The target is terminase from Mycobacteriales.

Target sequence: MNLQEPGQEFYDSVLAEFDFTGEPGKLAILERAARTTDRIAQLEQAAAQAPLMVKGSQGQQVISPLIAEARAQTSLLEKLIKALGLPATDEEELEKREKRTRAARKAANARWGARS

Starting minibinder sequence: SRPMTRREIVELALDLIDDGSPRARELRKETKAKGMSRKEFLKFYLERMFGMEISSEELDRILQ

Predicted complex (target, then binder):
């Protein structure tokens, strides 16, 4: 497994806090998460040295595809972290809590409205 | 952190293409009718994704 510094630091930090002994599937997911961490760092580094706007296939200006790809890889990393049982970022966890609260209120309001 | 070298950018591009990343799949669809070789597609991908123009000679040296 050939990790760069960001991926290696992620890998080591997870194993410092979590024990995956006897769970080879989670170890494989951890390896993929570490490689995804490296890829995000590389994409962000490349985006910092490239134009923010580039030409699309029809000549129109669009936001850098490097930024778009970095966001896609970040979403993949979130899913891999969730599969390992690691906490999501505080912002993402807060959004999930807010969505659950709104859904519960909407469901409760629908039940009360149906009774009238 | 320091700027990525041209070799590092080519290696990242290959990684993204081999993984079938969303943008790589989109560009494959856009160029399907043109019948690009793998090398031609890699050059096209580098130009569109990274703004990087690279000669076939330099690319061959990096891939060697």
């Amino acid at each position: 497994m050939n990790l760069q510094e960001p991926g290696q630091e992620f890998y080591d930090s997870v194993l410092a806090e979590f024990d995956f002994t006897g769970e080879p599937g989670k170890l494989a997911i951890l390896e993929r998460a570490a490689r995804t961490t490296d890829r995000i760092a590389q994409l962000e580094q490349a985006a910092a040295q490239a134009p923010l706007m580039v030409k699309g296939s029809q000549g129109q200006q669009v936001i850098s595809p490097l930024i778009a790809e970095a966001r896609a890889q970040t979403s993949l990393l979130e899913k891999l972290i969730k599969a390992l049982g690691l906490p999501a970022t505080d912002e993402e966890e807060l959004e999930k809590r807010e969505k659950r609260t709104r859904a519960a209120r909407k469901a409760a309001n629908a039940r009360w409205g149906a009774r009238s | 952190s320091r700027p990525m070298t041209r070799r590092e950018i080519v290696e990242l591009a290959l990684d993204l293409i081999d993984d079938g990343s969303p943008r790589a799949r989109e560009l494959r669809k856009e160029t399907k009718a043109k019948g690009m070789s793998r090398k031609e597609f890699l050059k096209f991908y580098l130009e569109r994704m990274f703004g990087m123009e690279i000669s076939s000679e330099e690319l061959d040296r990096i891939l060697q």

All structures and changes in binding described here are predictions of a computational model rather than experimental observations.

## Round 1: Leucine 16 to phenylalanine

The first mutation changes leucine 16 to phenylalanine in the binder's first helix, where the leucine rests against the target's Arg39 and Glu69. Computed binding goes down, and the starting design remains the current lead. The variant cannot be placed reliably on the target, so its contacts are unknown, but a rigid aromatic ring may fit poorly in the space that leucine occupies.

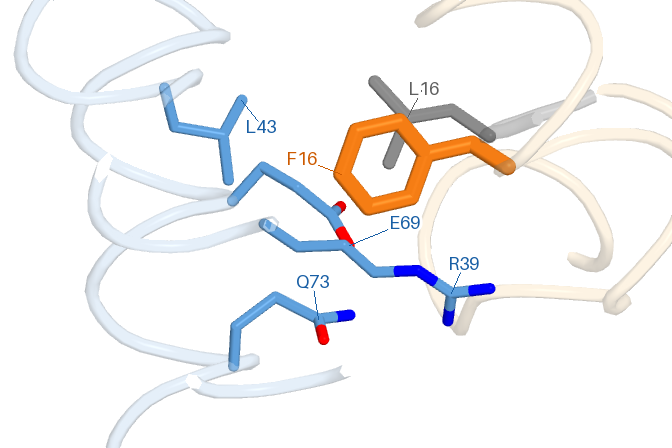
Leucine 16 to phenylalanine, with the old side chain in gray, the new one in orange, and target residues Arg39, Leu43, Glu69 and Gln73 in blue. Dashes in these pictures mark polar contacts in a single prediction; the text counts only contacts that most of the models share.

## Round 2: Aspartate 19 to tryptophan

Further along the same helix, Asp19 lies against the target's Arg39 and forms a salt bridge with it. Mutating aspartate 19 to tryptophan leaves computed binding about the same, and the mutation is not kept. The tryptophan packs against Arg39 and also reaches the target's Leu76, so added nonpolar contact may roughly repay the loss of the charge pair.

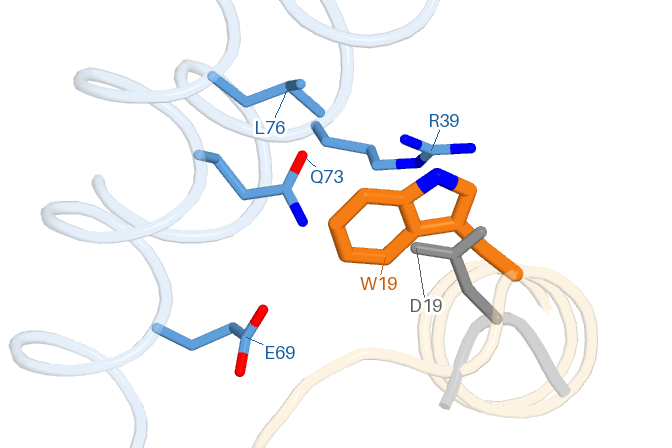
Aspartate 19 to tryptophan, shown with target residues Arg39, Glu69, Gln73 and Leu76.

## Round 3: Phenylalanine 50 to glutamate

In the binder's third helix, Phe50 covers the target's Ala46 and Leu66. The change from phenylalanine 50 to glutamate is expected to hurt severely, and the current lead stands. No dependable bound arrangement emerges. The likely difficulty is that a carboxylate must shed water to sit on this hydrophobic patch, where neither side chain offers a polar partner.

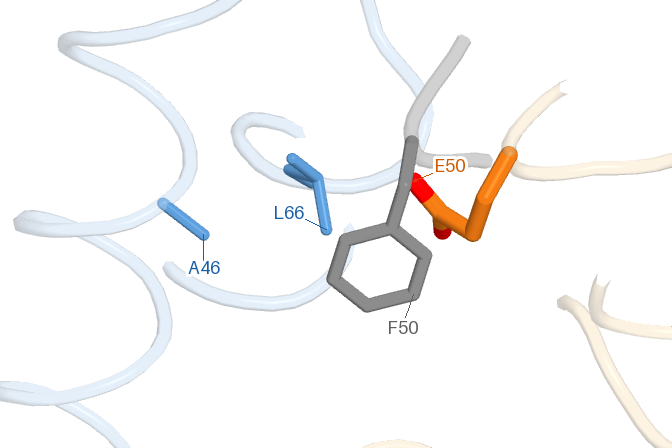
Phenylalanine 50 to glutamate, beside the target's Ala46 and Leu66.

## Round 4: Aspartate 15 to glutamine

This round mutates aspartate 15 to glutamine, at a first-helix position that forms a salt bridge with the target's Arg39. Computed binding hardly moves, so the aspartate stays. Gln15 hydrogen-bonds to Arg39 and lies against it, while the binder's Asp19 loses its packing on that arginine. A neutral polar partner appears able to stand in for the charge here.

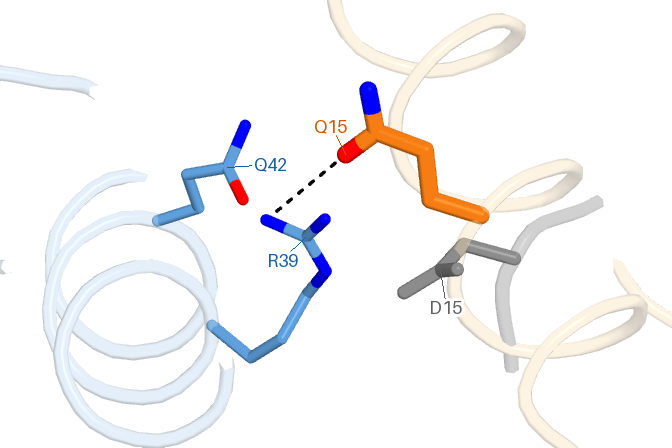
Aspartate 15 to glutamine, with target residues Arg39 and Gln42.

## Round 5: Methionine 49 to tryptophan

Met49, in the binder's third helix, sits against the target's Pro65. With the mutation of methionine 49 to tryptophan, computed binding goes down and the current lead is unchanged. The model leaves the variant's position on the target uncertain. One plausible reading is that the broad indole ring cannot adapt to the surface around Pro65 as a flexible methionine can.

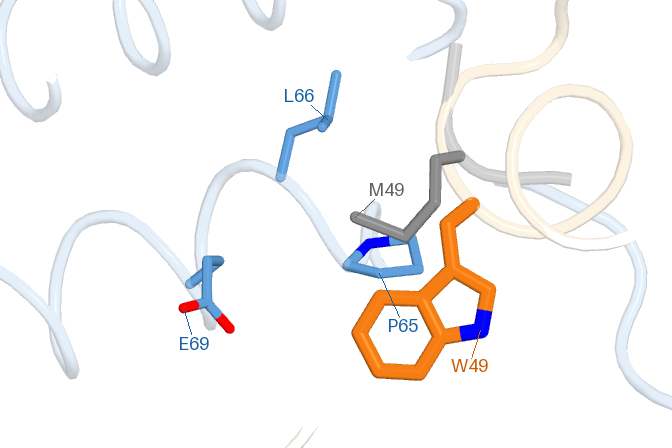
Methionine 49 to tryptophan, near the target's Pro65, Leu66 and Glu69.

## Round 6: Phenylalanine 50 to asparagine

Changing phenylalanine 50 to asparagine replaces the binder's ring over the target's Ala46 and Leu66 with a small, neutral amide. Computed binding goes down sharply, and Phe50 is retained. The prediction yields no trustworthy contacts. Since a neutral polar residue fares badly just as a charged one does, loss of hydrophobic cover is probably the shared cause.

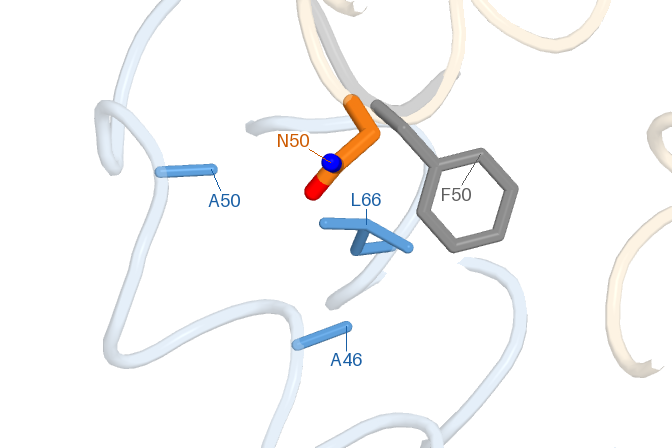
Phenylalanine 50 to asparagine, with target residues Ala46, Ala50 and Leu66.

## Round 7: Methionine 49 to alanine

The mutation of methionine 49 to alanine shortens the binder side chain that contacts the target's Pro65. It is expected neither to help nor to hurt, and is not carried forward. Ala49 only grazes the target's Pro65 and Leu66. Elsewhere, binder Gly20 gains a backbone hydrogen bond to target Gln73, and binder Asp19 stops packing against target Arg39. The methionine's contact may be worth little, or the new bond may offset its loss.

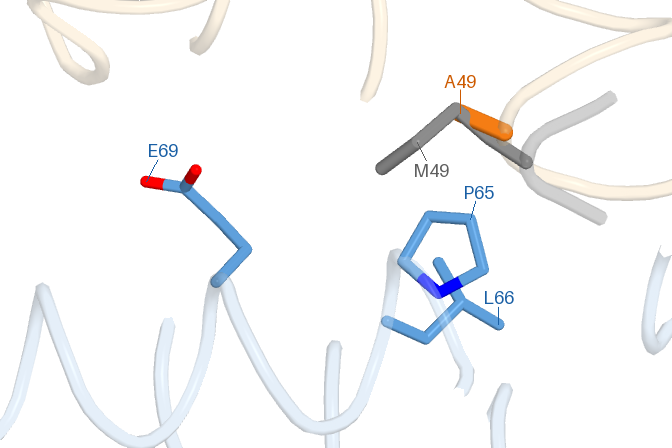
Methionine 49 to alanine, shown with the target's Pro65, Leu66 and Glu69.

## Round 8: Leucine 12 to lysine

Leu12 projects from the binder's first helix onto the target's Gln42 and Leu43. Mutating leucine 12 to lysine is expected to hurt greatly, so the current lead keeps its leucine. The model does not settle on a binding mode for this variant. Lysine would probably bring a charge into a partly nonpolar site, close to the like charge of the target's Arg39.

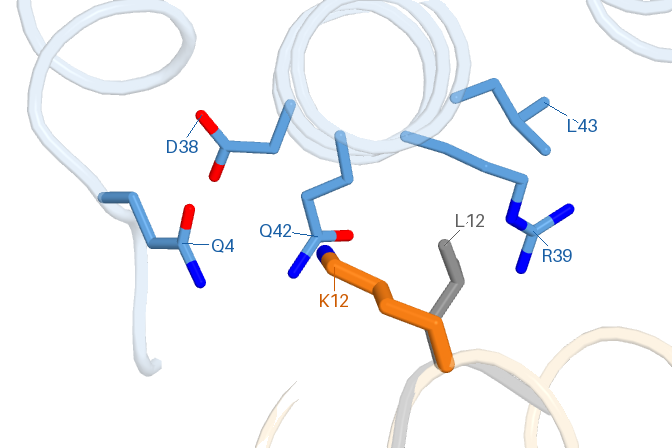
Leucine 12 to lysine, with the variant superimposed on the earlier design's pose, near target residues Asp38, Arg39, Gln42 and Leu43.

## Round 9: Methionine 4 to serine

In the loop before the binder's first helix, Met4 lies across the target's Gln42, Gln45 and Ala46 and makes a backbone hydrogen bond to its Gln49. On changing methionine 4 to serine, computed binding goes down steeply, and the mutation is dropped. The resulting complex is too uncertain to interpret in detail. Serine presumably lacks the length and nonpolar surface to hold this loop against the target helix.

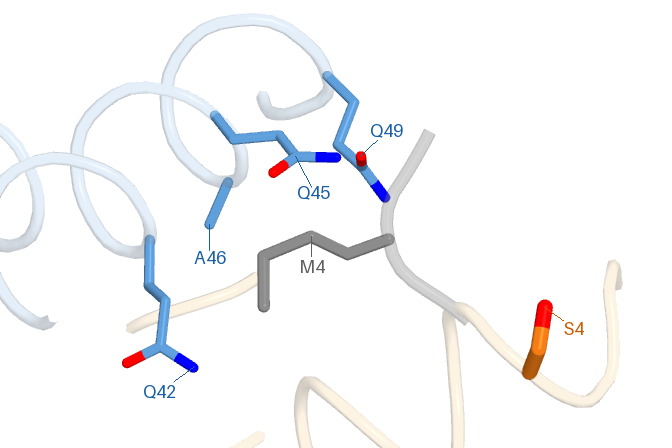
Methionine 4 to serine, with the variant overlaid on the earlier design's pose, beside target residues Gln42, Gln45, Ala46 and Gln49.

## Round 10: Aspartate 19 to glutamate

Mutating aspartate 19 to glutamate lengthens a binder side chain that both touches the target's Arg39 and pairs with its charge. Computed binding goes up, and this variant becomes the current lead. Glu19 keeps the salt bridge, while packing against Arg39 passes to the binder's Asp15. The extra methylene may let the two acids arrange themselves more comfortably around the arginine.

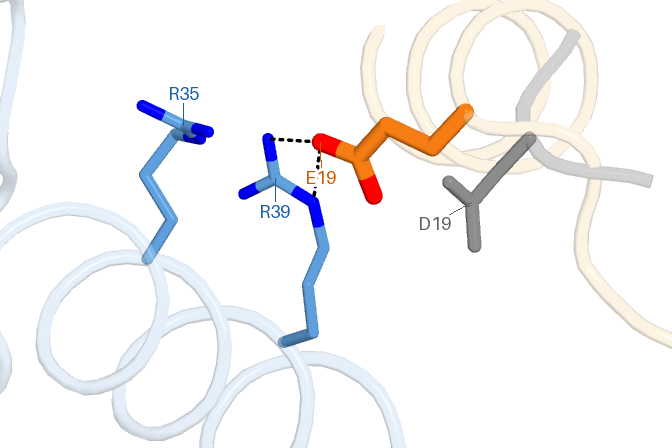
Aspartate 19 to glutamate, with the target's Arg35 and Arg39.

## Round 11: Leucine 12 to phenylalanine

In the current lead, which now carries Glu19, Leu12 rests on the target's Gln42. The mutation of leucine 12 to phenylalanine is expected to hurt badly and is discarded. No reliable placement is found for the variant. Because phenylalanine is also nonpolar, the result suggests that this site selects for size and shape as well as hydrophobicity.

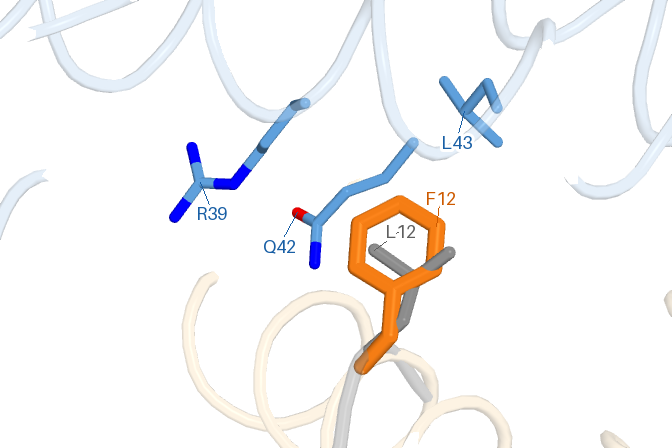
Leucine 12 to phenylalanine, among target residues Arg39, Gln42 and Leu43.

## Round 12: Leucine 12 to tyrosine

The same binder position, in contact with the target's Gln42, next changes from leucine 12 to tyrosine. Computed binding goes down by a wide margin, leaving the current lead in place. The new contacts cannot be assigned with confidence. Taken with lysine and phenylalanine, tyrosine points to a site suited to a compact aliphatic side chain.

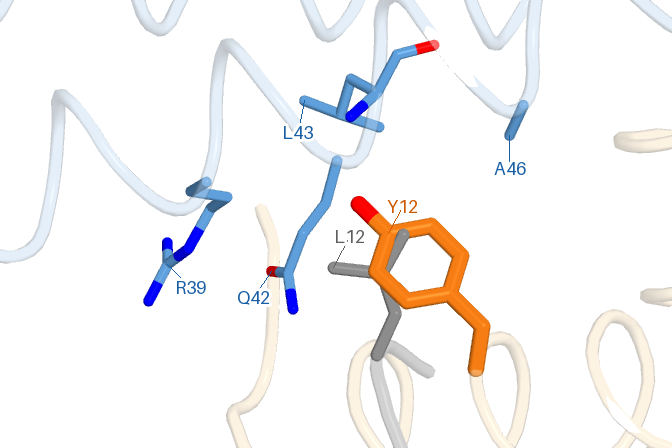
Leucine 12 to tyrosine, with the target's Arg39, Gln42, Leu43 and Ala46.

## Round 13: Arginine 23 to methionine

Arg23, in the binder's second helix, makes only glancing contact with the target's Glu69. Changing arginine 23 to methionine is expected to help, and the mutation joins Glu19 in the current lead. Met23 packs against Glu69 and forms a backbone hydrogen bond with it. Despite its opposite charge, the arginine makes no salt bridge there, so methionine probably gives up little and lets this end of the helix settle closer.

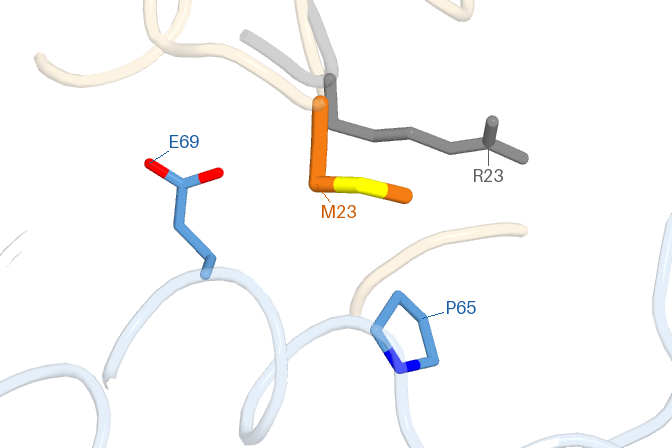
Arginine 23 to methionine, beside target residues Pro65 and Glu69.

## Round 14: Methionine 4 to isoleucine

This round mutates methionine 4 to isoleucine in the binder loop, where the methionine now touches the target's Gln45 and Ala46 and has a backbone hydrogen bond to its Gln49. Computed binding goes down heavily, and Met4 stays. Ile4 makes all the same contacts, so these do not explain the loss. Together with the serine result, it may indicate a need for a long, unbranched side chain.

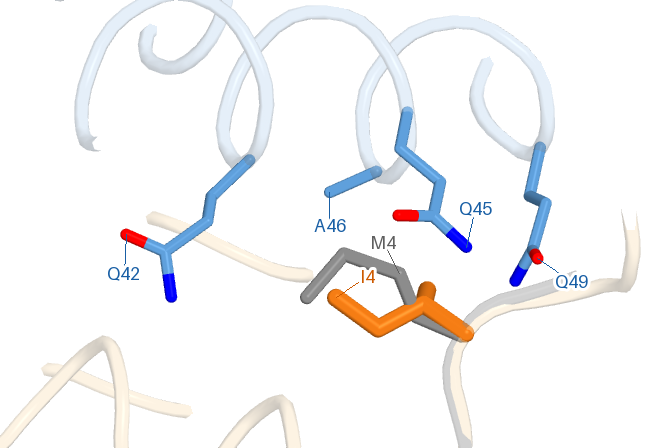
Methionine 4 to isoleucine, shown with the target's Gln42, Gln45, Ala46 and Gln49.

## Round 15: Methionine 49 to valine

The binder's Met49 still leans on the target's Pro65. Mutating methionine 49 to valine is expected to hurt severely, and the current lead is retained. Val49 nevertheless contacts both Pro65 and Leu66 of the target, and binder Leu16 gains packing against target Glu69, so the contacts do not account for the result. Valine's branching near the backbone may strain the third helix, which would fit the tolerance of helix-friendly alanine, while tryptophan may suffer separately from its bulk.

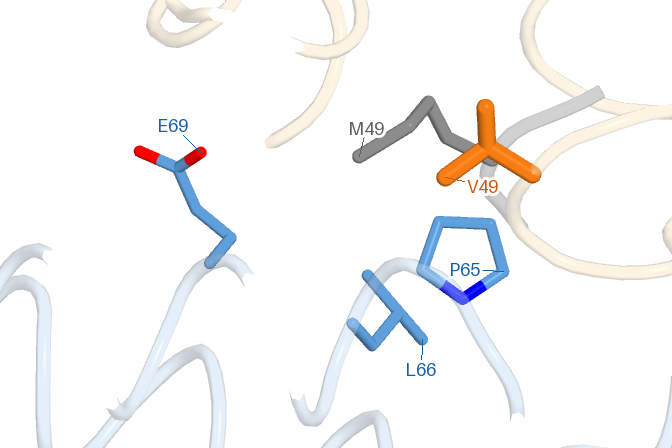
Methionine 49 to valine, with target residues Pro65, Leu66 and Glu69.

## Round 16: Serine 21 to alanine

Ser21 lies in the loop between the binder's first two helices and only brushes the target's Glu69 and Gln73. With the change from serine 21 to alanine, computed binding goes up, and the variant becomes the current lead. Ala21 touches the same residues just as lightly, so the contacts offer no explanation. An effect on the loop's conformation is one possibility.

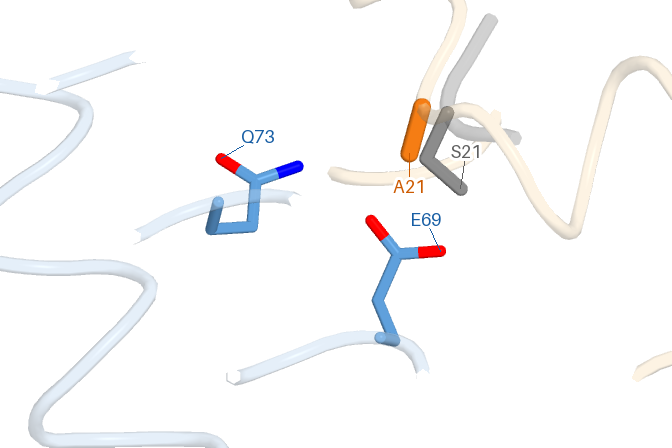
Serine 21 to alanine, near the target's Glu69 and Gln73.

## The resulting design and what the target favors

The best design overall combines aspartate 19 to glutamate, arginine 23 to methionine and serine 21 to alanine. Its computed binding is far stronger than that of the starting design, and its interface is predicted with confidence.

Final minibinder sequence: SRPMTRREIVELALDLIDEGAPMARELRKETKAKGMSRKEFLKFYLERMFGMEISSEELDRILQ

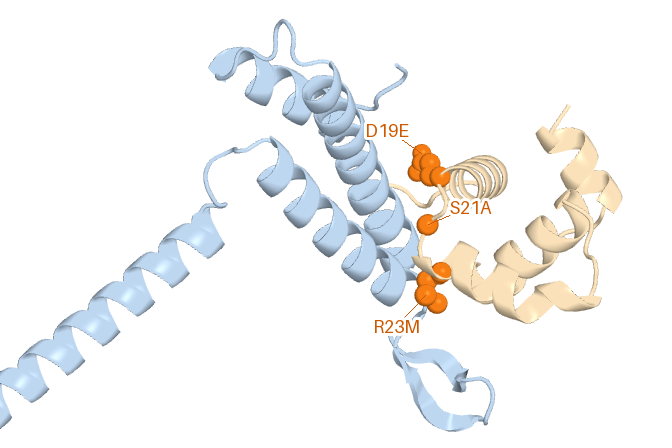
The whole final complex, with the target in pale blue, the binder in pale orange and the side chains that differ from the start as orange spheres.

The predictions favor a binder anchored by three nonpolar residues. Met4 supplies a long, flexible chain over the target's Gln45 and Ala46, Leu12 a compact aliphatic group against its Gln42, and Phe50 a hydrophobic ring over its Ala46 and Leu66. Every replacement tried at these positions carries a large predicted cost. Backbone hydrogen bonds from binder Arg2 and Met4 to target Gln45 and Gln49, respectively, accompany this packing. Binder Leu16, which ends up against target Leu43, is preferred to phenylalanine.

Around the target's Arg39, the predictions favor glutamate at binder position 19 and accept either aspartate or glutamine at position 15. Near the target's Glu69, they favor alanine at binder position 21 and methionine at position 23, with the intervening Pro22 resting on target Ala72. All the computed gains come from this short stretch of the binder, between positions 19 and 23.

The predictions argue against polar residues at binder position 50, lysine or aromatic rings at position 12, and serine or isoleucine at position 4. Position 49 accepts methionine or alanine, but not tryptophan or valine. Hydrophobicity alone is therefore a poor guide to modelled binding against this target, and the size and branching of each side chain appear to matter even when its contacts are preserved.